Researcher: How does a nanobody grip a surface that mixes exposed strand backbone, aromatic rings and acidic side chains? The target is a bacterial DUF4143 domain-containing protein.

Target sequence: MGASWEGFATQQVVAAIEARADECHFWATHAGAELDLLVVRGNRRRGFEIERTESPKTTKSMHIALEDLELDSLDVVHAGQHTFPLSERIRAVAISDITSALDPLG

Starting nanobody: EVQLVESGGGVVQPGRSLRLSCAASGFTFSDQRMHWVRQAPGKGLEWIGNIKKSGYTFYNPSLKSLVTISRDDSTNTLYLQMNSLRAEDTAIYYCARANMMSMTNVDRSRGFDSWGKGTLVTVSS

Predicted starting complex, target first:
């Protein structure tokens, strides 16, 4: 059984930001909001949504995650060609741009 | 009330395959990310993987070639297919719904959520 596209993208993100596995979490609410990857290091809280799409857009789940998890930022990793802002704290990141667009947590 | 009931465990020979089931009730199963977790004798909890409501799956990298997670929302059932079983796969297998699930350091006491009672898989010659 091979990894899904989403699993591959997640591994690429974790490597690029140099997160430790114990800093990485899945998050969801009982009302159906969810976030694919939450990375927590000290006071730093980074969110990542993994979507196999060429047309990423913001969702209600993303806004709920930003607020409820107090995220510093949220990146939507997608299958399209370009990296661009979706809103003030939400950015679309092409999977091909992960290494250049994402900085290590430090 | 939320209920998760695992089944399909048993004693199997190394190299064989086994499919576990988890029957869910008491919540809208089709809206929820669902996880499989296991605990080998004398070990901590190990996250196996999960499946989103969209059907997309995420797996523990050390297990990704051995397992497949699927779901059937019409019967509220979560599945774990395990292939090429080895002695080290002997464990109690749980399905879980969790608000927060660590990719490595699974801790049942962290975050409020629901877990099944588990089904034992013993891989032995």
């Amino acid at each position: 059984m091979g990894a899904s596209w989403e699993g591959f993208a997640t591994q690429q993100v974790v490597a690029a930001i140099e997160a430790r596995a114990d800093e990485c979490h899945f998050w969801a609410t009982h009302a159906g909001a969810e976030l694919d990857l939450l990375v927590v290091r000290g006071n730093r809280r980074r969110g990542f949504e993994i979507e196999r799409t060429e047309s990423p857009k913001t969702t209600k789940s993303m806004h709920i995650a930003l607020e409820d998890l107090e995220l510093d930022s949220l990146d939507v990793v997608h299958a399209g060609q370009h990296t661009f802002p979706l809103s003030e704290r939400i950015r679309a990141v092409a999977i091909s741009d992960i290494t250049s667009a994402l900085d290590p947590l430090g | 009330e939320v209920q998760l009931v695992e089944s399909g465990g048993g004693v199997v020979q190394p190299g064989r395959s086994l499919r576990l089931s988890c029957a869910a009730s008491g919540f809208t199963f089709s809206d929820q990310r669902m996880h499989w977790v296991r605990q080998a004798p004398g070990k901590g909890l190990e996250w196996i993987g999960n499946i989103k409501k969209s059907g997309y799956t995420f797996y523990n990298p050390s297990l990704k070639s051995l397992v497949t997670i699927s779901r059937d929302d019409s019967t509220n059932t979560l599945y774990l297919q395990m292939n090429s079983l080895r002695a080290e796969d002997t464990a109690i297998y749980y399905c879980a719904r969790a608000n927060m699930m660590s990719m490595t350091n699974v801790d049942r006491s962290r975050g409020f959520d629901s877990w099944g009672k588990g089904t034992l898989v013993t891989v032995s010659s």

Modeller: It has to match backbone hydrogen bonds, nonpolar packing and charge all at once. Every structure and binding effect here is computed rather than measured. Numbering runs sequentially along each chain, not by an antibody scheme. Each round changes the template, meaning the best nanobody so far, and is compared with it.

Researcher: Is Y56S worth synthesizing for tighter binding?

Modeller: Likely yes: it is predicted to bind better and becomes the template. In the binder's CDR2, Tyr56 rests against target Glu6. Serine keeps that contact and adds a hydrogen bond, perhaps because its shorter reach places the hydroxyl better. Binder Phe58 also gains contact with target Ile50, and binder Pro61 with target Gln11.

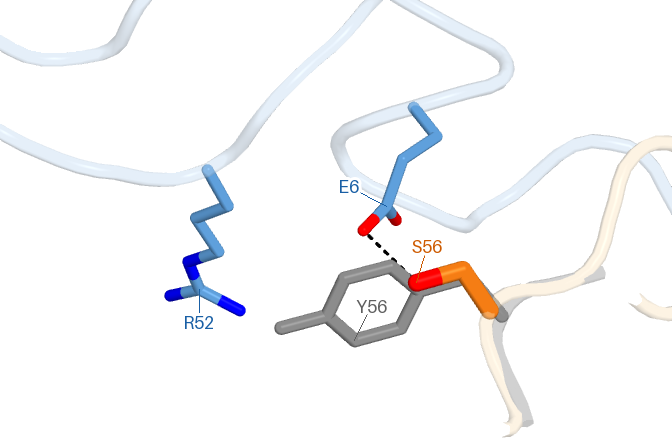
Y56S near target Glu6 and Arg52, with the old side chain gray, the new one orange and target residues blue. Here and below, any dashes link polar atoms that lie close in one sampled model; the text follows the consensus of the predictions, so the two can differ.

Researcher: Would you classify T104P as affinity-enhancing, affinity-reducing or neutral?

Modeller: Strongly affinity-reducing, by prediction. Thr104, in the binder's CDR3, lies against target Ala21 and hydrogen-bonds to the backbone of target Asp22. The variant has no reliable bound arrangement. Proline restricts the backbone and lacks an amide hydrogen, either of which might disturb this loop.

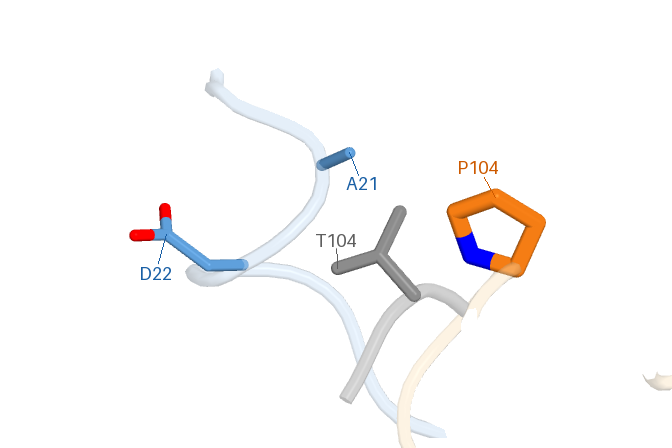
T104P near target Ala21 and Asp22.

Researcher: Does M101F improve binding?

Modeller: No, predicted binding is far worse. Binder Met101, also in CDR3, pairs its backbone with that of target Phe26. Phenylalanine could make the same bond, so that contact doesn't explain the loss. A rigid ring may fit poorly, but the variant's placement is too uncertain to tell.

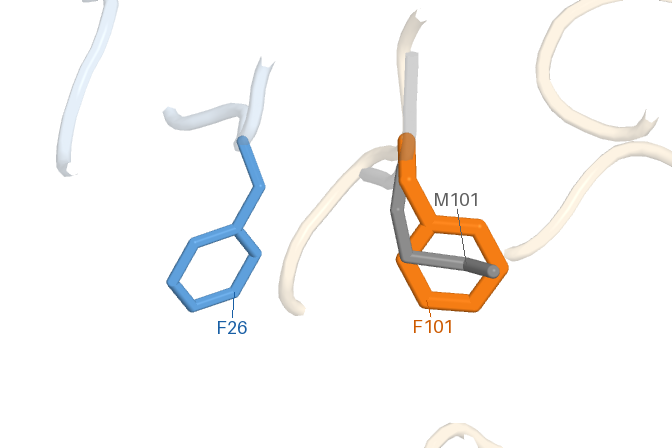
M101F near target Phe26.

Researcher: Would leaving T57S off the panel mean missing a better binder?

Modeller: No, it is expected to bind about the same, so the template stays. Binder Thr57 in CDR2 makes a backbone hydrogen bond to target Ser4, which serine only grazes. Packing of binder Lys52 against target Asp36, and of binder Pro61 against target Gln11, also goes, apparently at little cost.

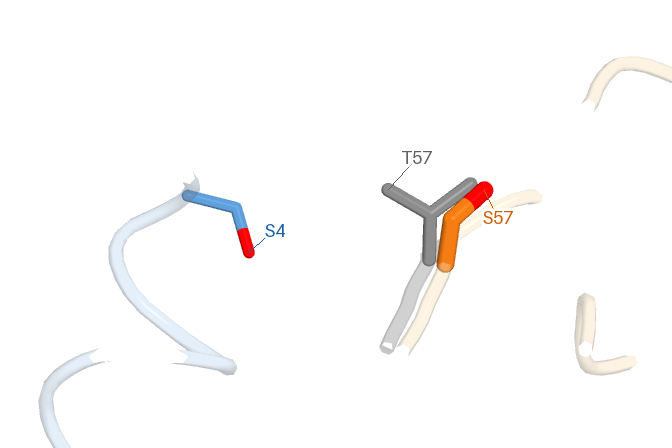
T57S near target Ser4.

Researcher: With R33Y and N105D together, does binding go down?

Modeller: Yes, predicted binding falls steeply, with no dependable complex. Arg33 in the binder's CDR1 lies against target Phe26 and forms salt bridges with target Glu34 and Asp36. Binder Asn105 in CDR3 just brushes target Asp22. Removing a positive charge and adding a negative one could each hurt near these acids, but this round cannot separate them.

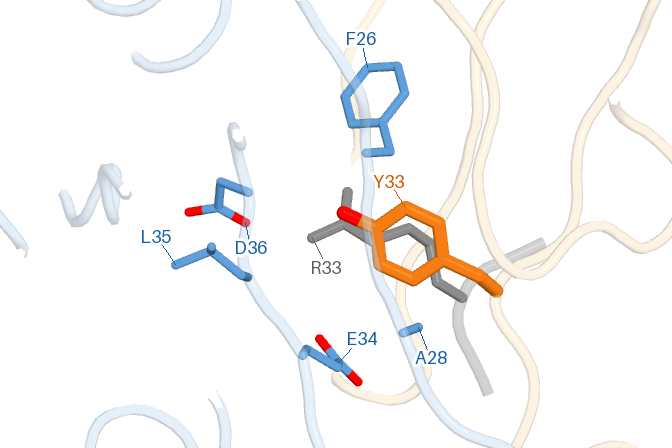
R33Y near target Phe26, Glu34 and Asp36.

Researcher: Would ordering R33F with M101I give me a better binder?

Modeller: No, a much worse one is predicted, again without a trustworthy placement. Phenylalanine cannot replace the salt bridges of binder Arg33, and isoleucine branches right beside the backbone that pairs with target Phe26. Either could be responsible.

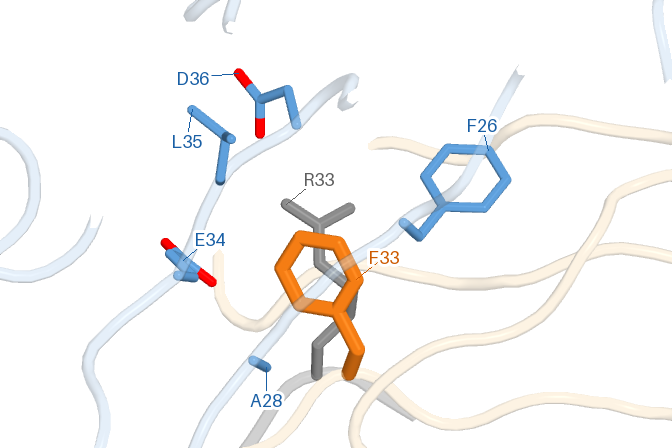
R33F near target Phe26, Glu34 and Asp36.

Researcher: Is Q32T with R97F worth making?

Modeller: No, it is predicted to bind worse. Binder Gln32 in CDR1 and Arg97 in CDR3 both touch and hydrogen-bond to target His30, the glutamine reaching its backbone. Threonine makes no lasting contact, while phenylalanine lies against target Thr29 and His30 without hydrogen bonding.

Binder Phe112 also loses its backbone bond to that histidine, and the contacts with target Ile50 and Gln11 go, though binder Met103 gains target Leu37. Packing seems a poor substitute for the histidine's polar partners.

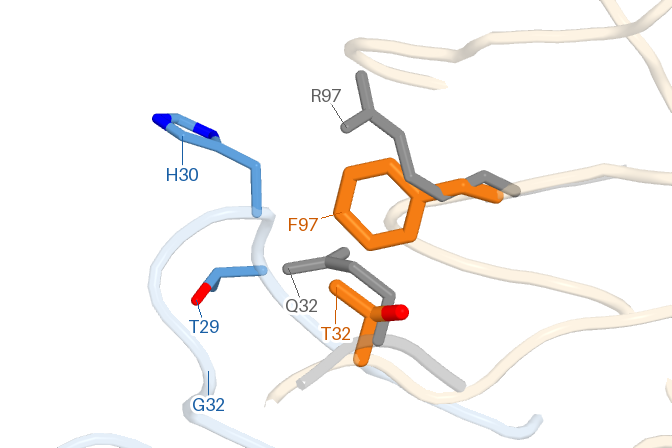
Q32T and R97F near target Thr29, His30 and Gly32.

Researcher: How would you classify H35G with K52E?

Modeller: As strongly affinity-reducing in the prediction, with no convincing bound structure. Binder His35 in CDR1 touches target Phe26, and binder Lys52 in CDR2 forms salt bridges with target Asp36 and Glu49. Glutamate would plausibly repel those acids, but glycine also removes a packing side chain, so neither can be singled out.

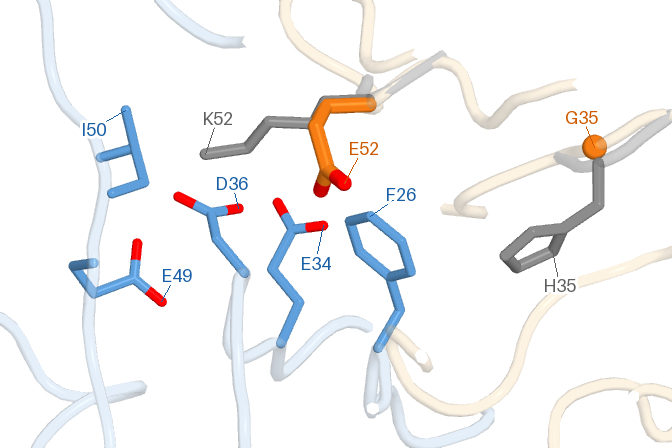
K52E and H35G, with the variant laid onto the earlier design's pose, near target Phe26, Glu34, Asp36 and Glu49.

Researcher: Does T104G improve binding?

Modeller: Yes, predicted binding improves, and T104G joins Y56S in the template. In place of threonine's contacts with target Ala21 and Asp22, glycine forms a backbone-to-backbone hydrogen bond with that alanine. Binder Met103 now reaches it too, although binder Gln32 loses its packing against target His30. Glycine's small size and flexibility may let the loop settle closer.

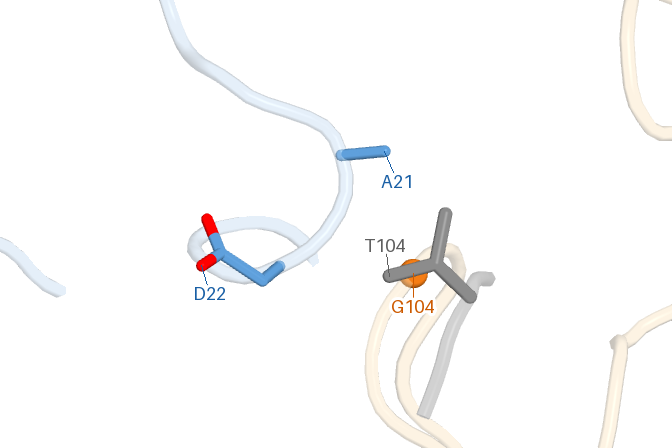
T104G near target Ala21 and Asp22.

Researcher: Would I miss a better binder by skipping G104D?

Modeller: No, computed binding declines sharply. Aspartate touches target Ala21 and Asp22 but loses glycine's backbone bond, and its charge sits close to that of target Asp22, suggesting repulsion. Binder Met103 loses target Ala21 and binder His35 loses target Phe26. A new hydrogen bond from binder Asp113 to target His30 doesn't compensate.

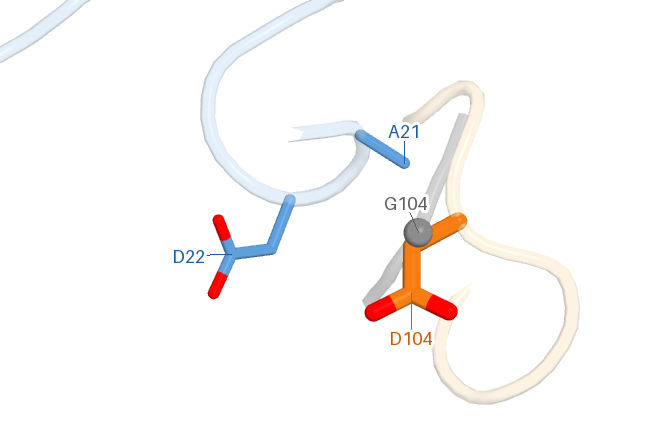
G104D near target Ala21 and Asp22.

Researcher: After S102Y, does binding go down or up?

Modeller: Far down, according to the prediction. Binder Ser102 in CDR3 only skims target Ala21, Asp22, Cys24 and His25. Tyrosine presses against target Asp22 and His25, while binder Met103 and His35 again lose target Ala21 and Phe26, respectively. The extra bulk may displace the loop.

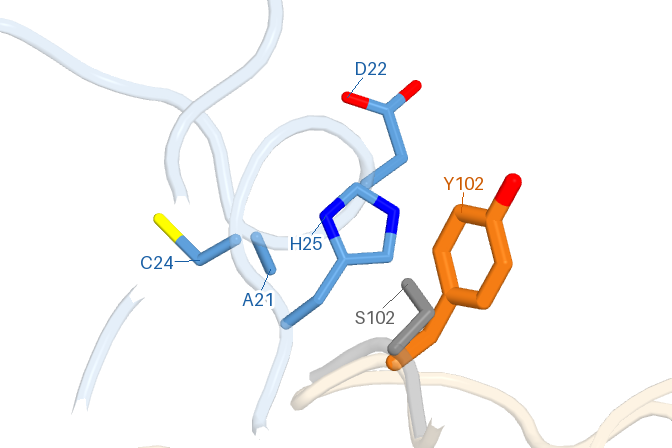
S102Y near target Ala21, Asp22, Cys24 and His25.

Researcher: Would ordering H35L with G104Y get me something better?

Modeller: No, it is predicted to be far worse. Leucine keeps histidine's contact with target Phe26. Tyrosine trades glycine's bond to target Ala21 for packing and a backbone hydrogen bond with target His25.

Binder Ala98 gains target Phe26 as binder Phe58 loses it, and binder Asp113 gains target His30. Hydrogen bonds from binder Thr57 to target Ser4 and from the binder's Asn99 side chain to target Ala28 disappear. That suggests a shifted nanobody, which either change might cause.

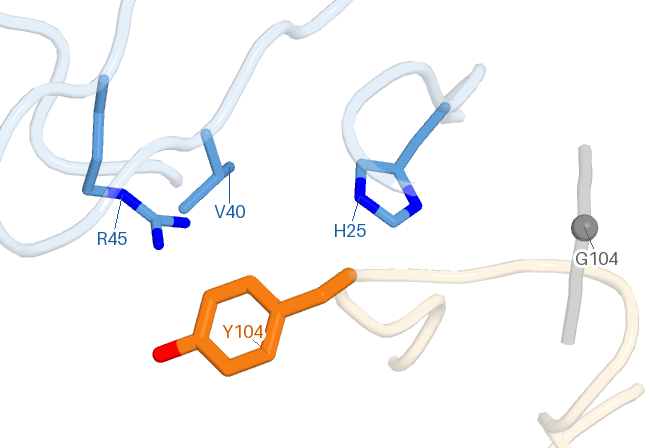
G104Y, with the old binder laid onto the new pose, near target His25, Val40 and Arg45.

Researcher: Is M100F worth synthesizing?

Modeller: Probably not: predicted binding is about unchanged, and methionine stays. Binder Met100 in CDR3 nestles against target His25, Trp27 and Leu38. Phenylalanine keeps the histidine and leucine contacts but loses the tryptophan. This patch seems to accept either nonpolar side chain.

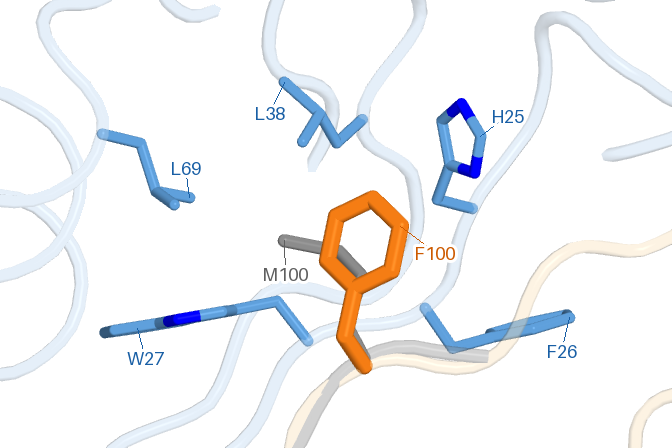
M100F near target His25, Trp27 and Leu38.

Researcher: Is Y59N enhancing, reducing or neutral?

Modeller: Neutral for predicted affinity, so it isn't carried forward. Binder Tyr59 in CDR2 rests against target Gly2, whereas asparagine makes only glancing contact with target Gln11. The ring apparently contributes little.

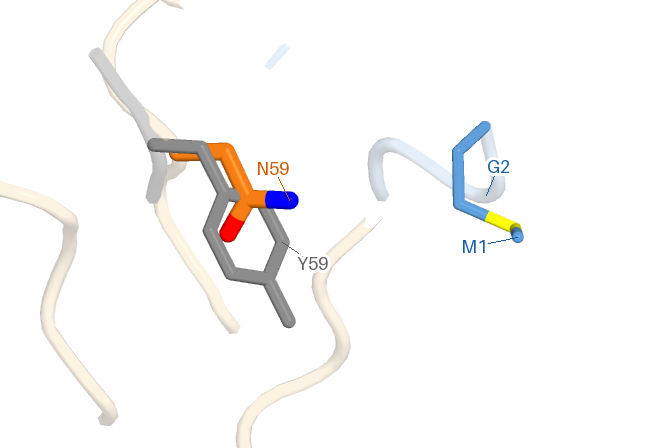
Y59N near target Met1 and Gly2.

Researcher: Does Y59M with N99E improve binding?

Modeller: Yes, modelled binding improves, and both enter the template. Methionine gives up target Gly2 and scarcely reaches target Gln11. In CDR3, binder Glu99 keeps the backbone pairing with target Ala28, loses asparagine's side-chain bond to it, and now lies against target Thr29 and His30. Binder Ser102 also gains a hydrogen bond to the backbone of target Cys24. Glutamate's longer reach may help, but neither change appears alone, so the credit belongs to the pair.

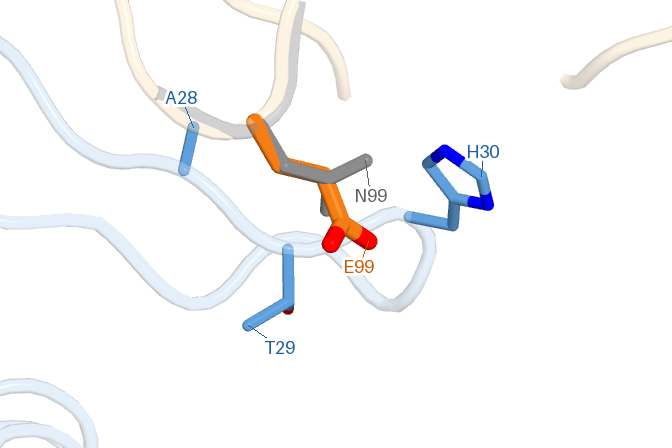
N99E near target Ala28, Thr29 and His30.

Researcher: And R33Y alone: would omitting it mean missing a better binder?

Modeller: No, predicted binding drops greatly. Tyrosine replaces arginine's salt bridges to target Glu34 and Asp36 with hydrogen bonds, and sits against target Ala28 and Glu34 instead of Phe26. Binder Ser56 loses its hydrogen bond to target Glu6, and binder Phe58 loses target Glu6 and Asp36. A neutral donor seems unable to stand in for the positive charge.

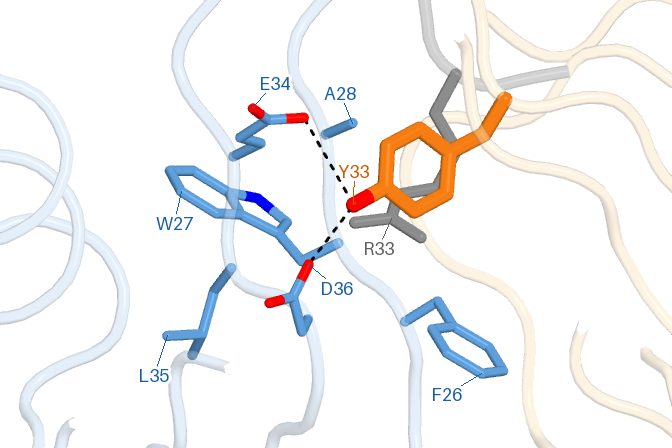
R33Y near target Phe26, Ala28, Glu34 and Asp36.

Researcher: Which design comes out best overall?

Modeller: The one carrying Y56S, Y59M, N99E and T104G. It is predicted to bind far better than the start, with a confidently modelled interface.

Its sequence: EVQLVESGGGVVQPGRSLRLSCAASGFTFSDQRMHWVRQAPGKGLEWIGNIKKSGSTFMNPSLKSLVTISRDDSTNTLYLQMNSLRAEDTAIYYCARAEMMSMGNVDRSRGFDSWGKGTLVTVSS

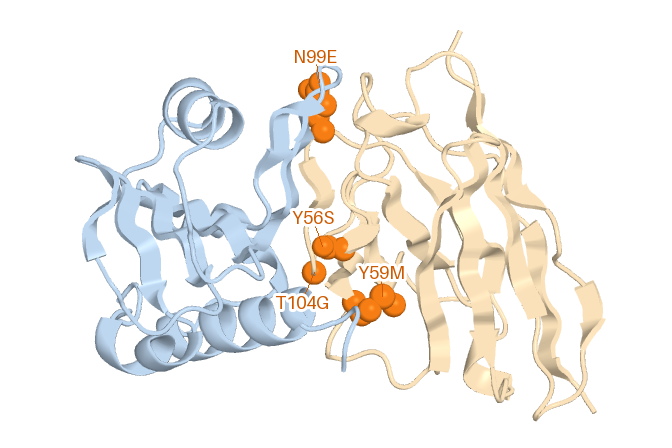
The final complex, with the target pale blue, the binder pale orange and side chains that differ from the start as orange spheres.

Researcher: What does this target want from a binder?

Modeller: The predictions favor a CDR3 that pairs backbone to backbone: binder Glu99, Met101, Met103 and Gly104 meet target Ala28, Phe26, Cys24 and Ala21, respectively. Within that loop they prefer methionine at 101, a small serine at 102 and glycine at 104, while 100 accepts methionine or phenylalanine.

They also favor positive binder Arg33 and Lys52 facing target Glu34, Asp36 and Glu49, a short hydroxyl at binder 56 for target Glu6, and hydrogen-bonding binder Gln32 and Arg97 around target His30. Binder Trp47, Phe58 and Met103 give target Phe26 nonpolar cover, while binder positions 57 and 59 look more tolerant.

In the binder, the predictions argue against removing those positive charges, stripping the polar partners of target His30, placing rings at 101 or 102, and putting proline, an acid or probably a bulky side chain at 104.